# Mutations in a minibinder designed against Allobaculum Cas6/Cse3/CasE

The starting design was a 94-residue minibinder modelled against the type I-E CRISPR-associated protein Cas6/Cse3/CasE from Allobaculum.

Target sequence: MILTRVKLDTGLRKTLKALSNPNVFHGAVELSQTGNRDRLLWRVDILKKQYYLLILSRRPLDGRVLADQFCRSDSDVESKDYSLLLDRVTEGSKWRFKLAANPTFSVPQDKGRERGKVVSPFRREDQLNWLKKHAEKNGFTLEEGQYDVAAVRQLRIKKYGQKSAAALQEVVYEGMLTVSDPEKLKLALVNGIGRGKAYGMGLMTLVSCHG

Starting design: DFDFFDFDDDDVDLKEFIERFYDYLKRNIKDEEELEKAEAVVEEFLEDFGFNEEILDGEDADILKGLLLVIMVYFGLDDYDDDYYFLDYLFDNF

Folding the sequences together gives this model.
């Protein structure tokens, strides 16, 4: 697994367009793949007012495809071996985490419907409950008071040739987790958590609690 | 807090969009000197990126929305936190 960091140049029209329409980032990330098509995870992060694109991939990416679209220079694309992080994910270890996700629930219809309607939760409590359910499935535990919703946004997705944008809720979760099943958590880290992976959601990142 | 959904039509009225963004700035920046600075930055960036047309097409509207998002981050008005130690620690400490 390879983690790639792209330092975005917000002086470029292409970068500005991608920041308002995640489908532009999706297209560029797909185009940067080498060999067979694989599922990619990506997220936009901000550090010291600088925008970055993070990409988790199975194979090396063509960094020139990313740099030509979004960077000032080729040196603004860097990659590292993610296996070094994954090897530190051990039972009982504690991590700070960040996850941008699209939480959804099935809501039963009033009459005669077999399939529930899929909706995103408006209440912070329901957004947190979604994360707790995914923690149980994905081999980590969350303690009350050690995690929260850091941000809620609406993503606008404009597909090529469509008249109107689709809207997806993005919830940013931050906090601390404890590893209960390392193999399940490692699978979740590489496969992503929840929906909207094509639009920069589902990538959970971990950092050591020491800072 | 600023609703970009209201401006998803193919054509965007630049004046209306920017007036609503100035209203947003006034609601969220309490210090009068900082508000004047933010308004001046918006005007400068609109000029630098060539947003002088009355009606914008869908591509130029998307670029404008991206520019306004960057300005919001610059002034600490977005939901994105600037996590100085998190992102640096993540990439440098595998």
């Amino acid at each position: 697994m390879i983690l790639t960091r792209v330092k975005l140049d917000t002086g470029l029209r292409k970068t500005l367009k991608a920041l308002s329409n995640p489908n532009v980032f999706h297209g560029a990330v797909e185009l940067s793949q080498t060999g067979n098509r694989d599922r990619l995870l990506w997220r936009v992060d901000i550090l010291k007012k600088q925008y970055y694109l993070l990409i988790l991939s199975r194979r090396p990416l063509d960094g020139r495809v990313l740099a030509d679209q979004f960077c000032r220079s080729d040196s603004d694309v860097e990659s590292k071996d993610y296996s070094l992080l994954l090897d530190r994910v051990t039972e009982g270890s504690k991590w700070r985490f960040k996850l941008a996700a699209n939480p959804t629930f099935s809501v039963p219809q009033d009459k005669g419907r077999e399939r529930g309607k899929v909706v995103s939760p408006f209440r912070r409590e329901d957004q947190l409950n979604w994360l707790k359910k995914h923690a149980e499935k994905n081999g980590f535990t969350l303690e009350e008071g050690q995690y929260d919703v850091a941000a809620v946004r609406q993503l606008r997705i404009k597909k090529y040739g469509q008249k109107s944008a689709a809207a997806l809720q993005e919830v940013v979760y931050e906090g601390m987790l404890t590893v209960s099943d390392p193999e399940k958590l490692k699978l979740a880290l590489v496969n992503g958590i929840g929906r909207g992976k094509a639009y920069g959601m589902g990538l959970m990142t971990l950092v050591s609690c020491h800072g | 807090d600023f609703d970009f959904f209201d401006f998803d039509d193919d054509d965007v009225d630049l004046k209306e969009f920017i007036e609503r963004f100035y209203d947003y700035l006034k609601r969220n920046i309490k210090d009068e000197e900082e508000l004047e600075k933010a308004e001046a930055v918006v005007e400068e960036f609109l000029e630098d990126f060539g947003f002088n047309e009355e009606i914008l097409d869908g591509e130029d509207a998307d670029i404008l929305k991206g520019l306004l998002l960057v300005i919001m981050v610059y002034f600490g008005l977005d939901d994105y936190d600037d996590d100085y130690y998190f992102l640096d620690y993540l990439f440098d400490n595998f």

The binder's third helix lay against target Arg13, Leu16, Lys17 and Ser20. Its fourth helix and tail covered strand residues including target Leu3, Leu47 and Val207, while its N-terminal loop reached target Arg156. All structures were predicted, and every statement about binding rests on computed assessments of their interfaces, not on measurement.

## Asp79Pro and Phe91Trp

Binder Asp79 rested on target Ala151, and binder Phe91 on target Leu3, Arg5 and Glu78 through Lys80. Replacing them with proline and tryptophan left predicted affinity about the same, and the starting design was retained. Pro79 made no steady contact, while Trp91 added target Thr4, so a loss and a gain may have cancelled.

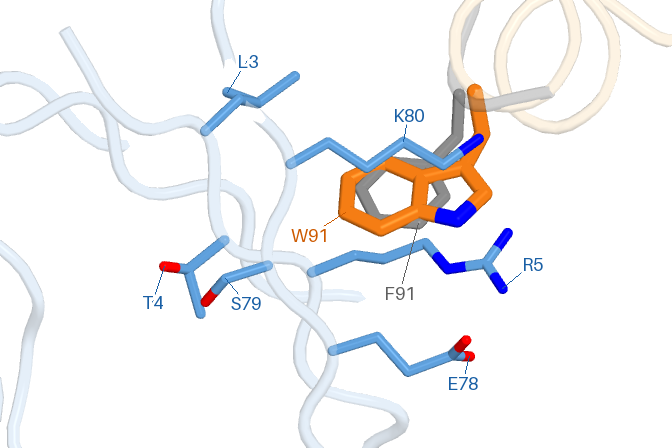
Phe91Trp beside target Leu3, Arg5 and Lys80, with the old side chain gray, the new one orange and target residues blue. Only one of the repeated predictions is pictured each time, with dashes for its possible hydrogen bonds; the discussion ignores those that don't recur across predictions.

## Asp8Tyr and Ile63Glu

Binder Asp8 formed a salt bridge with target Arg156, and binder Ile63 packed against target Arg13, Leu16 and Lys17. The double mutation was predicted to weaken binding. Tyr8 lay on Arg156 without the salt bridge, and Glu63 paired with Arg13 but left Leu16. Either the lost charge pair or the lost hydrophobic packing could have been responsible.

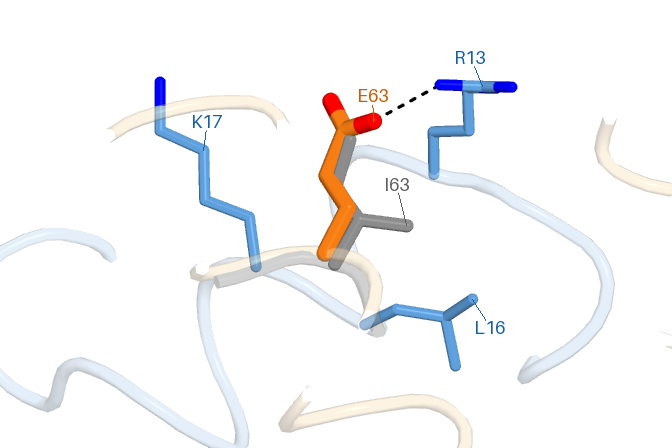
Ile63Glu with target Arg13, Leu16 and Lys17.

## Asp82Leu

Binder Asp82, in a loop, hydrogen-bonded to the backbone of target Lys49. With leucine there, the design was about as likely to bind, by the model, and was not adopted. Leu82 had no steady target contact, suggesting that the bond was dispensable or offset by new polar contacts elsewhere.

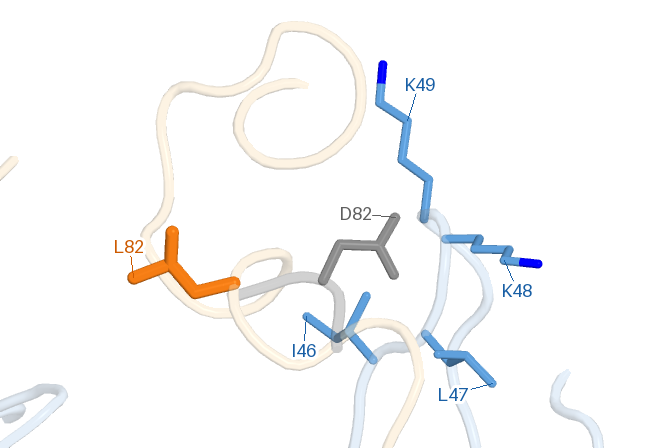
Asp82Leu near target Ile46, Leu47, Lys48 and Lys49.

## Asp62Phe and Phe94Tyr

Binder Asp62 formed a salt bridge with target Lys158, and the terminal Phe94 covered target Leu3 and Lys80 through Tyr82. Mutating both made little difference to predicted affinity, and neither change was kept. Phe62 packed on target Ser20, Asn21 and Lys158, while Tyr94 shifted to target Leu84 and Arg88. The new packing may have compensated for what was lost.

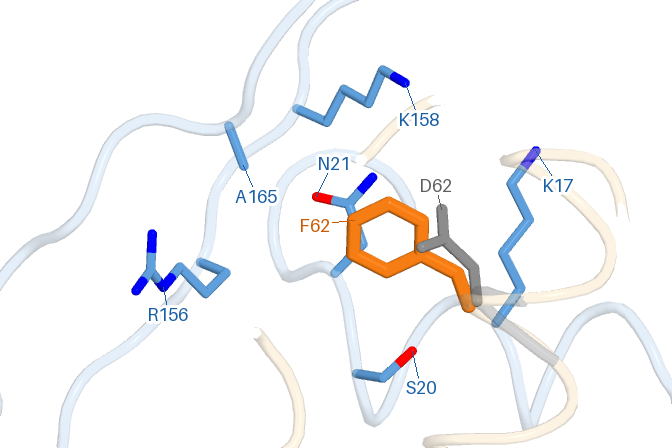
Asp62Phe with target Ser20, Asn21 and Lys158.

## Val70Met

Binder Val70, on the third helix, touched target Thr10 and Tyr51. Predicted affinity was lower with methionine. Met70 retained Thr10 but lost Tyr51, so a compact, branched side chain probably fitted this site better than a long, flexible one.

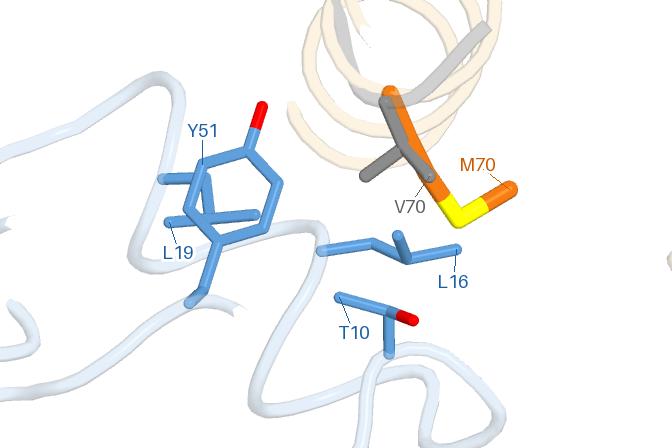
Val70Met among target Thr10, Leu16, Leu19 and Tyr51.

## Gly66Lys

Binder Gly66 only grazed target Leu16 and Ser20. Introducing lysine made the design far less likely to bind, by the model. No reliable placement of the binder emerged. A long, positive side chain may have crowded the helix away from a surface already bearing target Arg13 and Lys17.

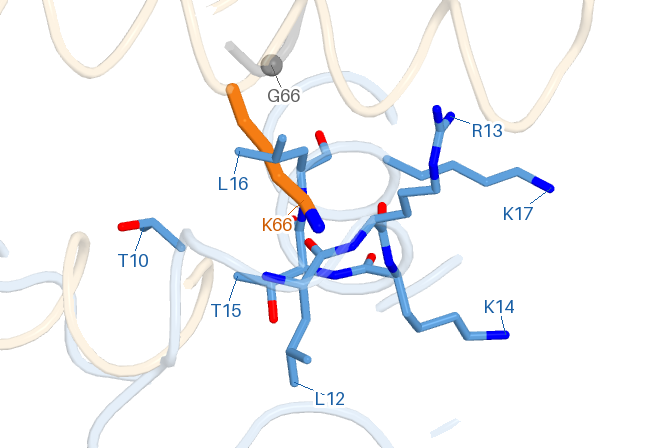
Gly66Lys laid onto the earlier design's pose, near target Arg13, Leu16 and Lys17.

## Lys65Asp and Leu87Met

Binder Lys65 made only marginal contact with target Ser20, whereas binder Leu87 sat against target Leu47, Tyr52 and Leu54. Together, the mutations lowered predicted affinity. Asp65 remained peripheral, and Met87 exchanged Leu54 for target Arg5 and Asp45. Binder Phe5 also lost its packing around target Arg156, and the cost could not be assigned to either mutation.

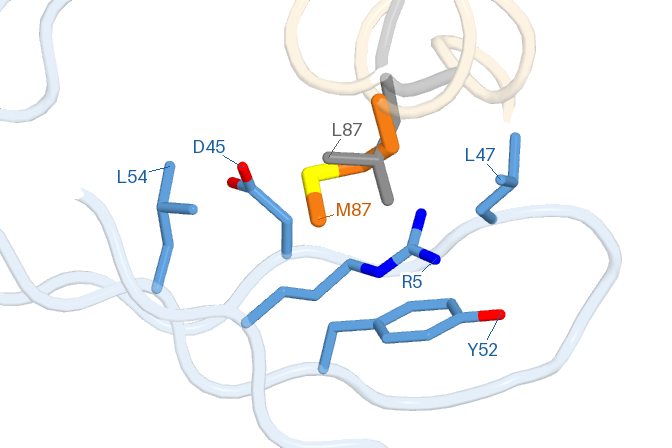
Leu87Met with target Arg5, Asp45, Leu47, Tyr52 and Leu54.

## Ile63Asn

Binder Ile63, which packed on target Arg13, Leu16 and Lys17, was next mutated alone. Asparagine was predicted to weaken binding greatly, and the complex could not be modelled with confidence. A short, polar side chain was presumably a poor partner for Leu16 and the aliphatic stems of the basic residues.

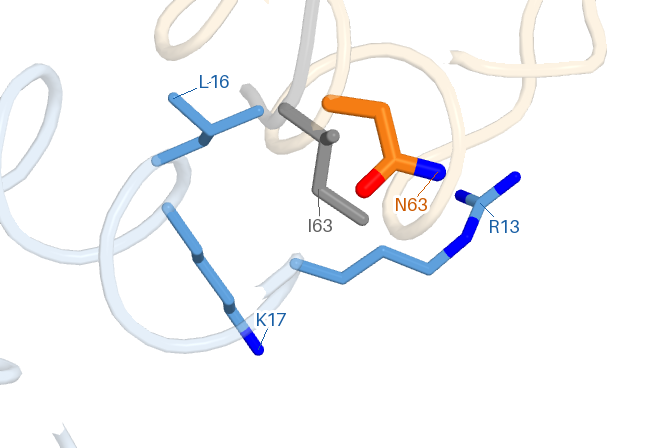
Ile63Asn laid onto the earlier design's pose, beside target Arg13, Leu16 and Lys17.

## Leu67Ala

Binder Leu67 packed against target Leu16. Trimming it to alanine raised predicted affinity, and this became the best design so far. Ala67 still touched Leu16, while binder Asp9 gained hydrogen bonds to target Lys158 and Ala165 and binder Asp88 paired with target Arg5. The smaller side chain may have let the binder settle more comfortably.

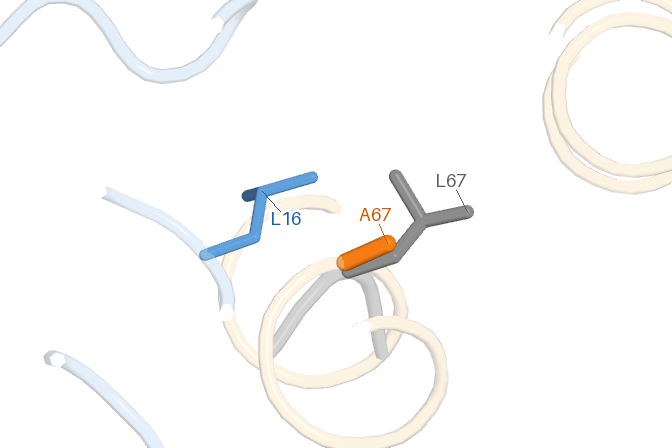
Leu67Ala against target Leu16.

## Phe94Leu

In the Ala67 design, binder Phe94 touched target Leu3, Lys80, Asp81, Tyr82, Leu84 and Leu85. Leucine gave much the same predicted affinity and was not carried forward. It kept the hydrophobic partners Leu3, Tyr82 and Leu85, suggesting that a ring was not essential.

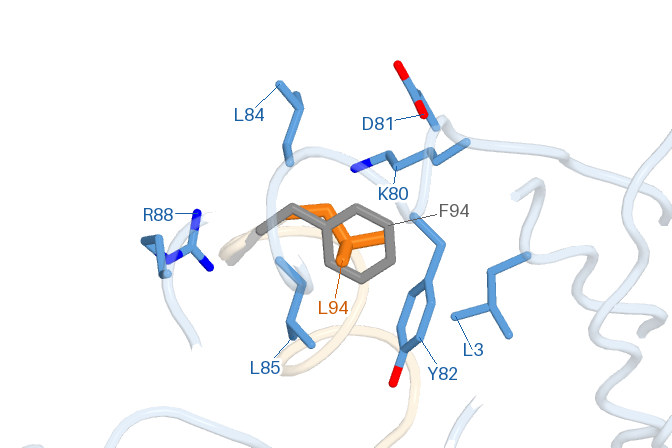
Phe94Leu with target Leu3, Lys80, Tyr82 and Leu85.

## Asp81Asn

Binder Asp81 lay near the similarly charged target Glu174. Its neutral counterpart, asparagine, was less likely to bind, by the model. Asn81 made no steady contact, and binder Phe86 lost target Thr205. The local contacts did not explain the result, since removing a repulsion would normally help.

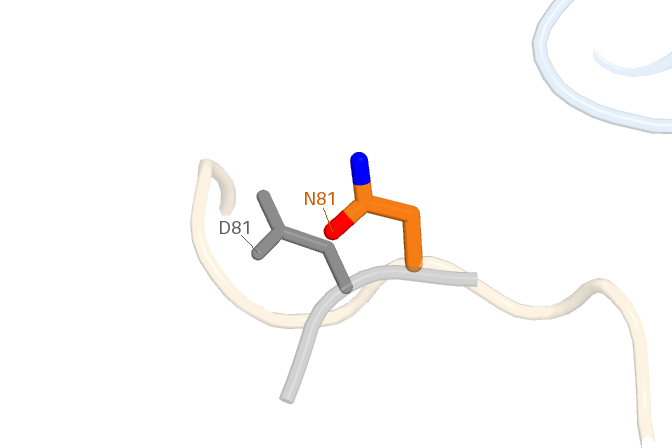
Asp81Asn, with no target residue close enough to be drawn.

## Asp10Pro

Binder Asp10 leaned on target Lys163. Proline left predicted binding essentially unchanged, so aspartate stayed. Pro10 preserved the contact, although neighbouring binder Asp9 lost its hydrogen bonds to the target, implying some tolerance in this loop.

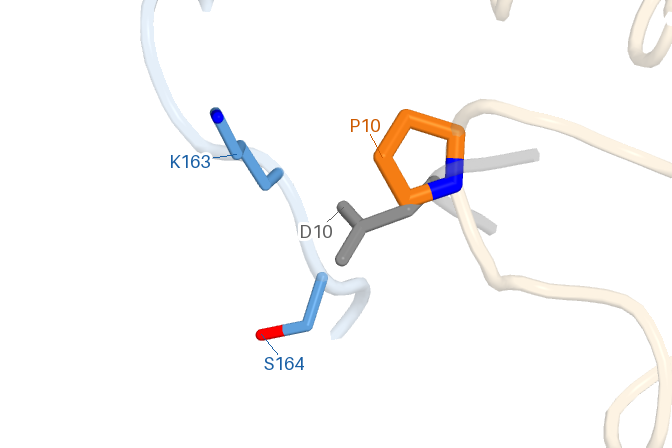
Asp10Pro near target Lys163 and Ser164.

## Gly66Asn

Binder Gly66, still just brushing target Leu16 and Ser20, was changed to asparagine. Predicted affinity was much lower. Asn66 pressed against target Leu16, Leu19 and Ser20, placing a polar amide on a largely hydrophobic patch. Together with the lysine result, this suggested that there was little room here for a sizeable polar side chain.

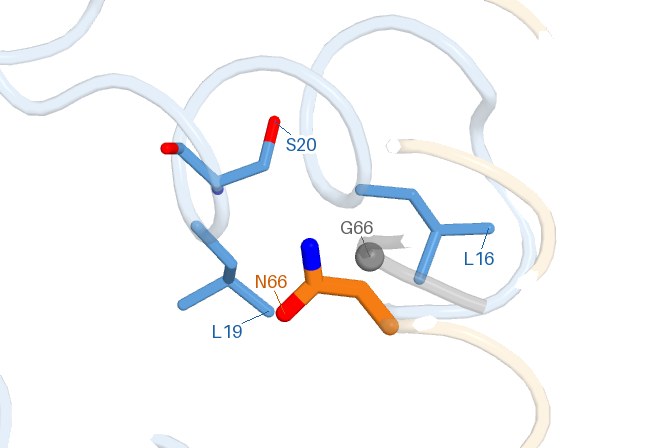
Gly66Asn with target Leu16, Leu19 and Ser20.

## Tyr85Gly and Phe91Trp

Binder Tyr85 now rested on target Leu47, and binder Phe91 remained on target Leu3, Arg5 and Glu78 through Lys80. The pair of mutations was predicted to strengthen binding, and both joined Ala67 in the best design so far. Gly85 scarcely reached Leu47, Trp91 again added target Thr4, and binder Asp88 switched its salt bridge to target Lys48. Glycine may have freed the loop while the larger ring covered more surface, but neither mutation was tested alone.

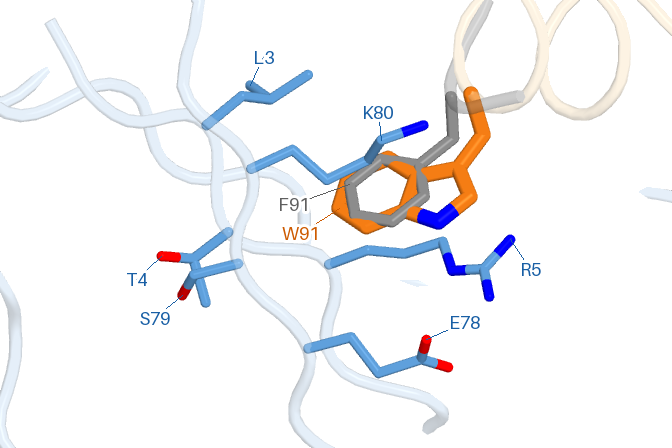
Phe91Trp with target Leu3, Thr4, Arg5, Glu78, Ser79 and Lys80.

## Gly58Glu

Binder Gly58, on the third helix, had only a glancing contact with target Lys158. Glutamate made the design more likely to bind, by the model, and was carried forward. Glu58 packed along Lys158 and formed a salt bridge with it. This charge pairing probably helped, as may glutamate's greater helix propensity.

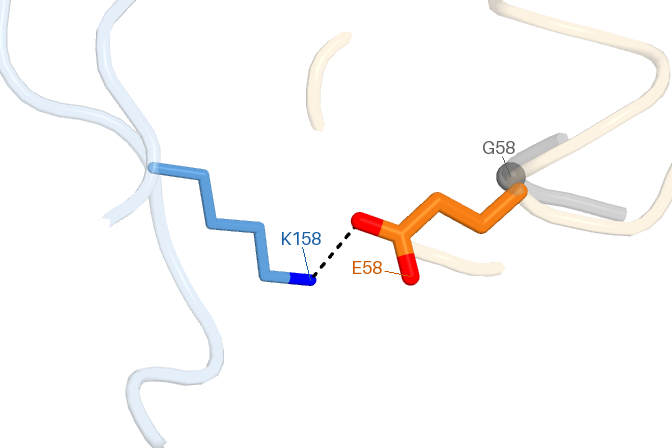
Gly58Glu beside target Lys158.

## Leu87Lys

Binder Leu87 packed on target Arg5, Leu47, Tyr52 and Leu54. With lysine, predicted affinity hardly moved, and leucine was retained. Lys87 touched only Leu47, and the contacts did not make clear why losing so much packing was tolerated.

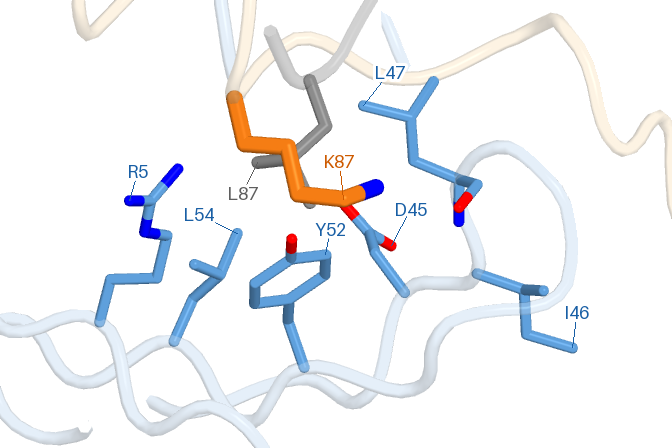
Leu87Lys near target Arg5, Leu47, Tyr52 and Leu54.

## Asp8Trp and Ile63Gln

Binder Asp8 lay against target Arg156, and binder Ile63 still spanned target Arg13, Leu16 and Lys17. This combination was predicted to weaken binding sharply. Trp8 stayed on Arg156, while Gln63 hydrogen-bonded to Arg13 but lost Leu16 and Lys17. The asparagine result pointed to position 63 as the likelier cause, although Trp8 may have contributed.

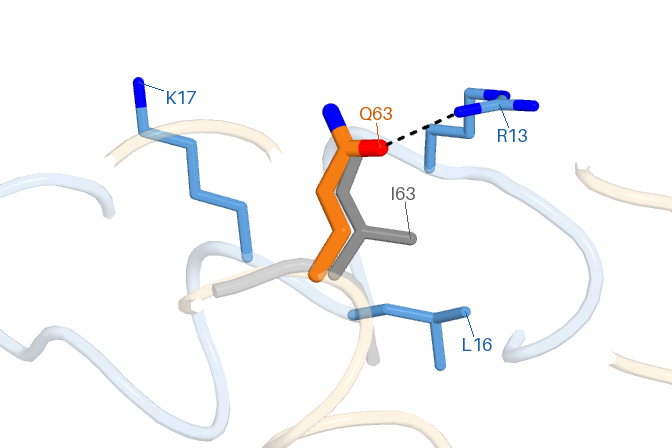
Ile63Gln with target Arg13, Leu16 and Lys17.

## The final design

The best design overall combined Gly58Glu, Leu67Ala, Tyr85Gly and Phe91Trp. Its predicted affinity was much higher than that of the starting design, and its interface was modelled with confidence.

Final sequence: DFDFFDFDDDDVDLKEFIERFYDYLKRNIKDEEELEKAEAVVEEFLEDFGFNEEILDEEDADILKGALLVIMVYFGLDDYDDDYGFLDYLWDNF

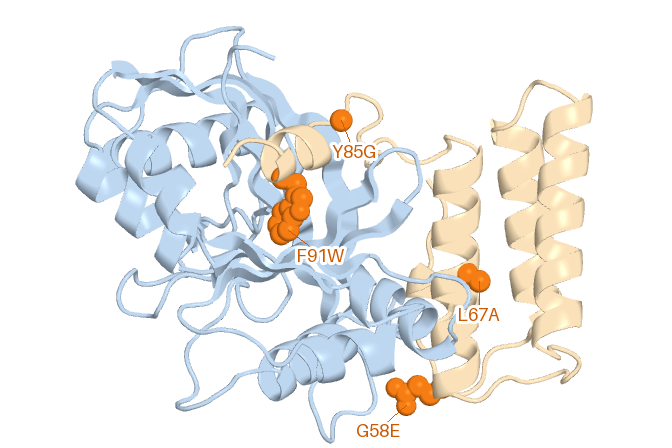
The final complex, with the target pale blue, the binder pale orange and side chains differing from the start as orange spheres.

## What the predictions favored

The clearest preferences lay on the binder's third helix, around target Leu16. The predictions favored hydrophobic isoleucine at binder position 63, glycine at 66, alanine over leucine at 67 and valine over methionine at 70. Glutamate at 58 complemented target Lys158.

The fourth helix and tail supplied another broad contact, with binder Leu87 on target Leu47, Trp91 across the strands bearing target Leu3 and Lys80, and Phe94 beside target Tyr82. Tryptophan at 91 was favored in combination with glycine at 85, while positions 87 and 94 tolerated some substitutions.

The changes to avoid, by the model, were polar replacements for binder Ile63, lysine or asparagine at 66, extra length at 70 and asparagine at 81. Added contacts did not guarantee higher predicted affinity, and near target Leu16 the predictions favored a close, nonpolar fit.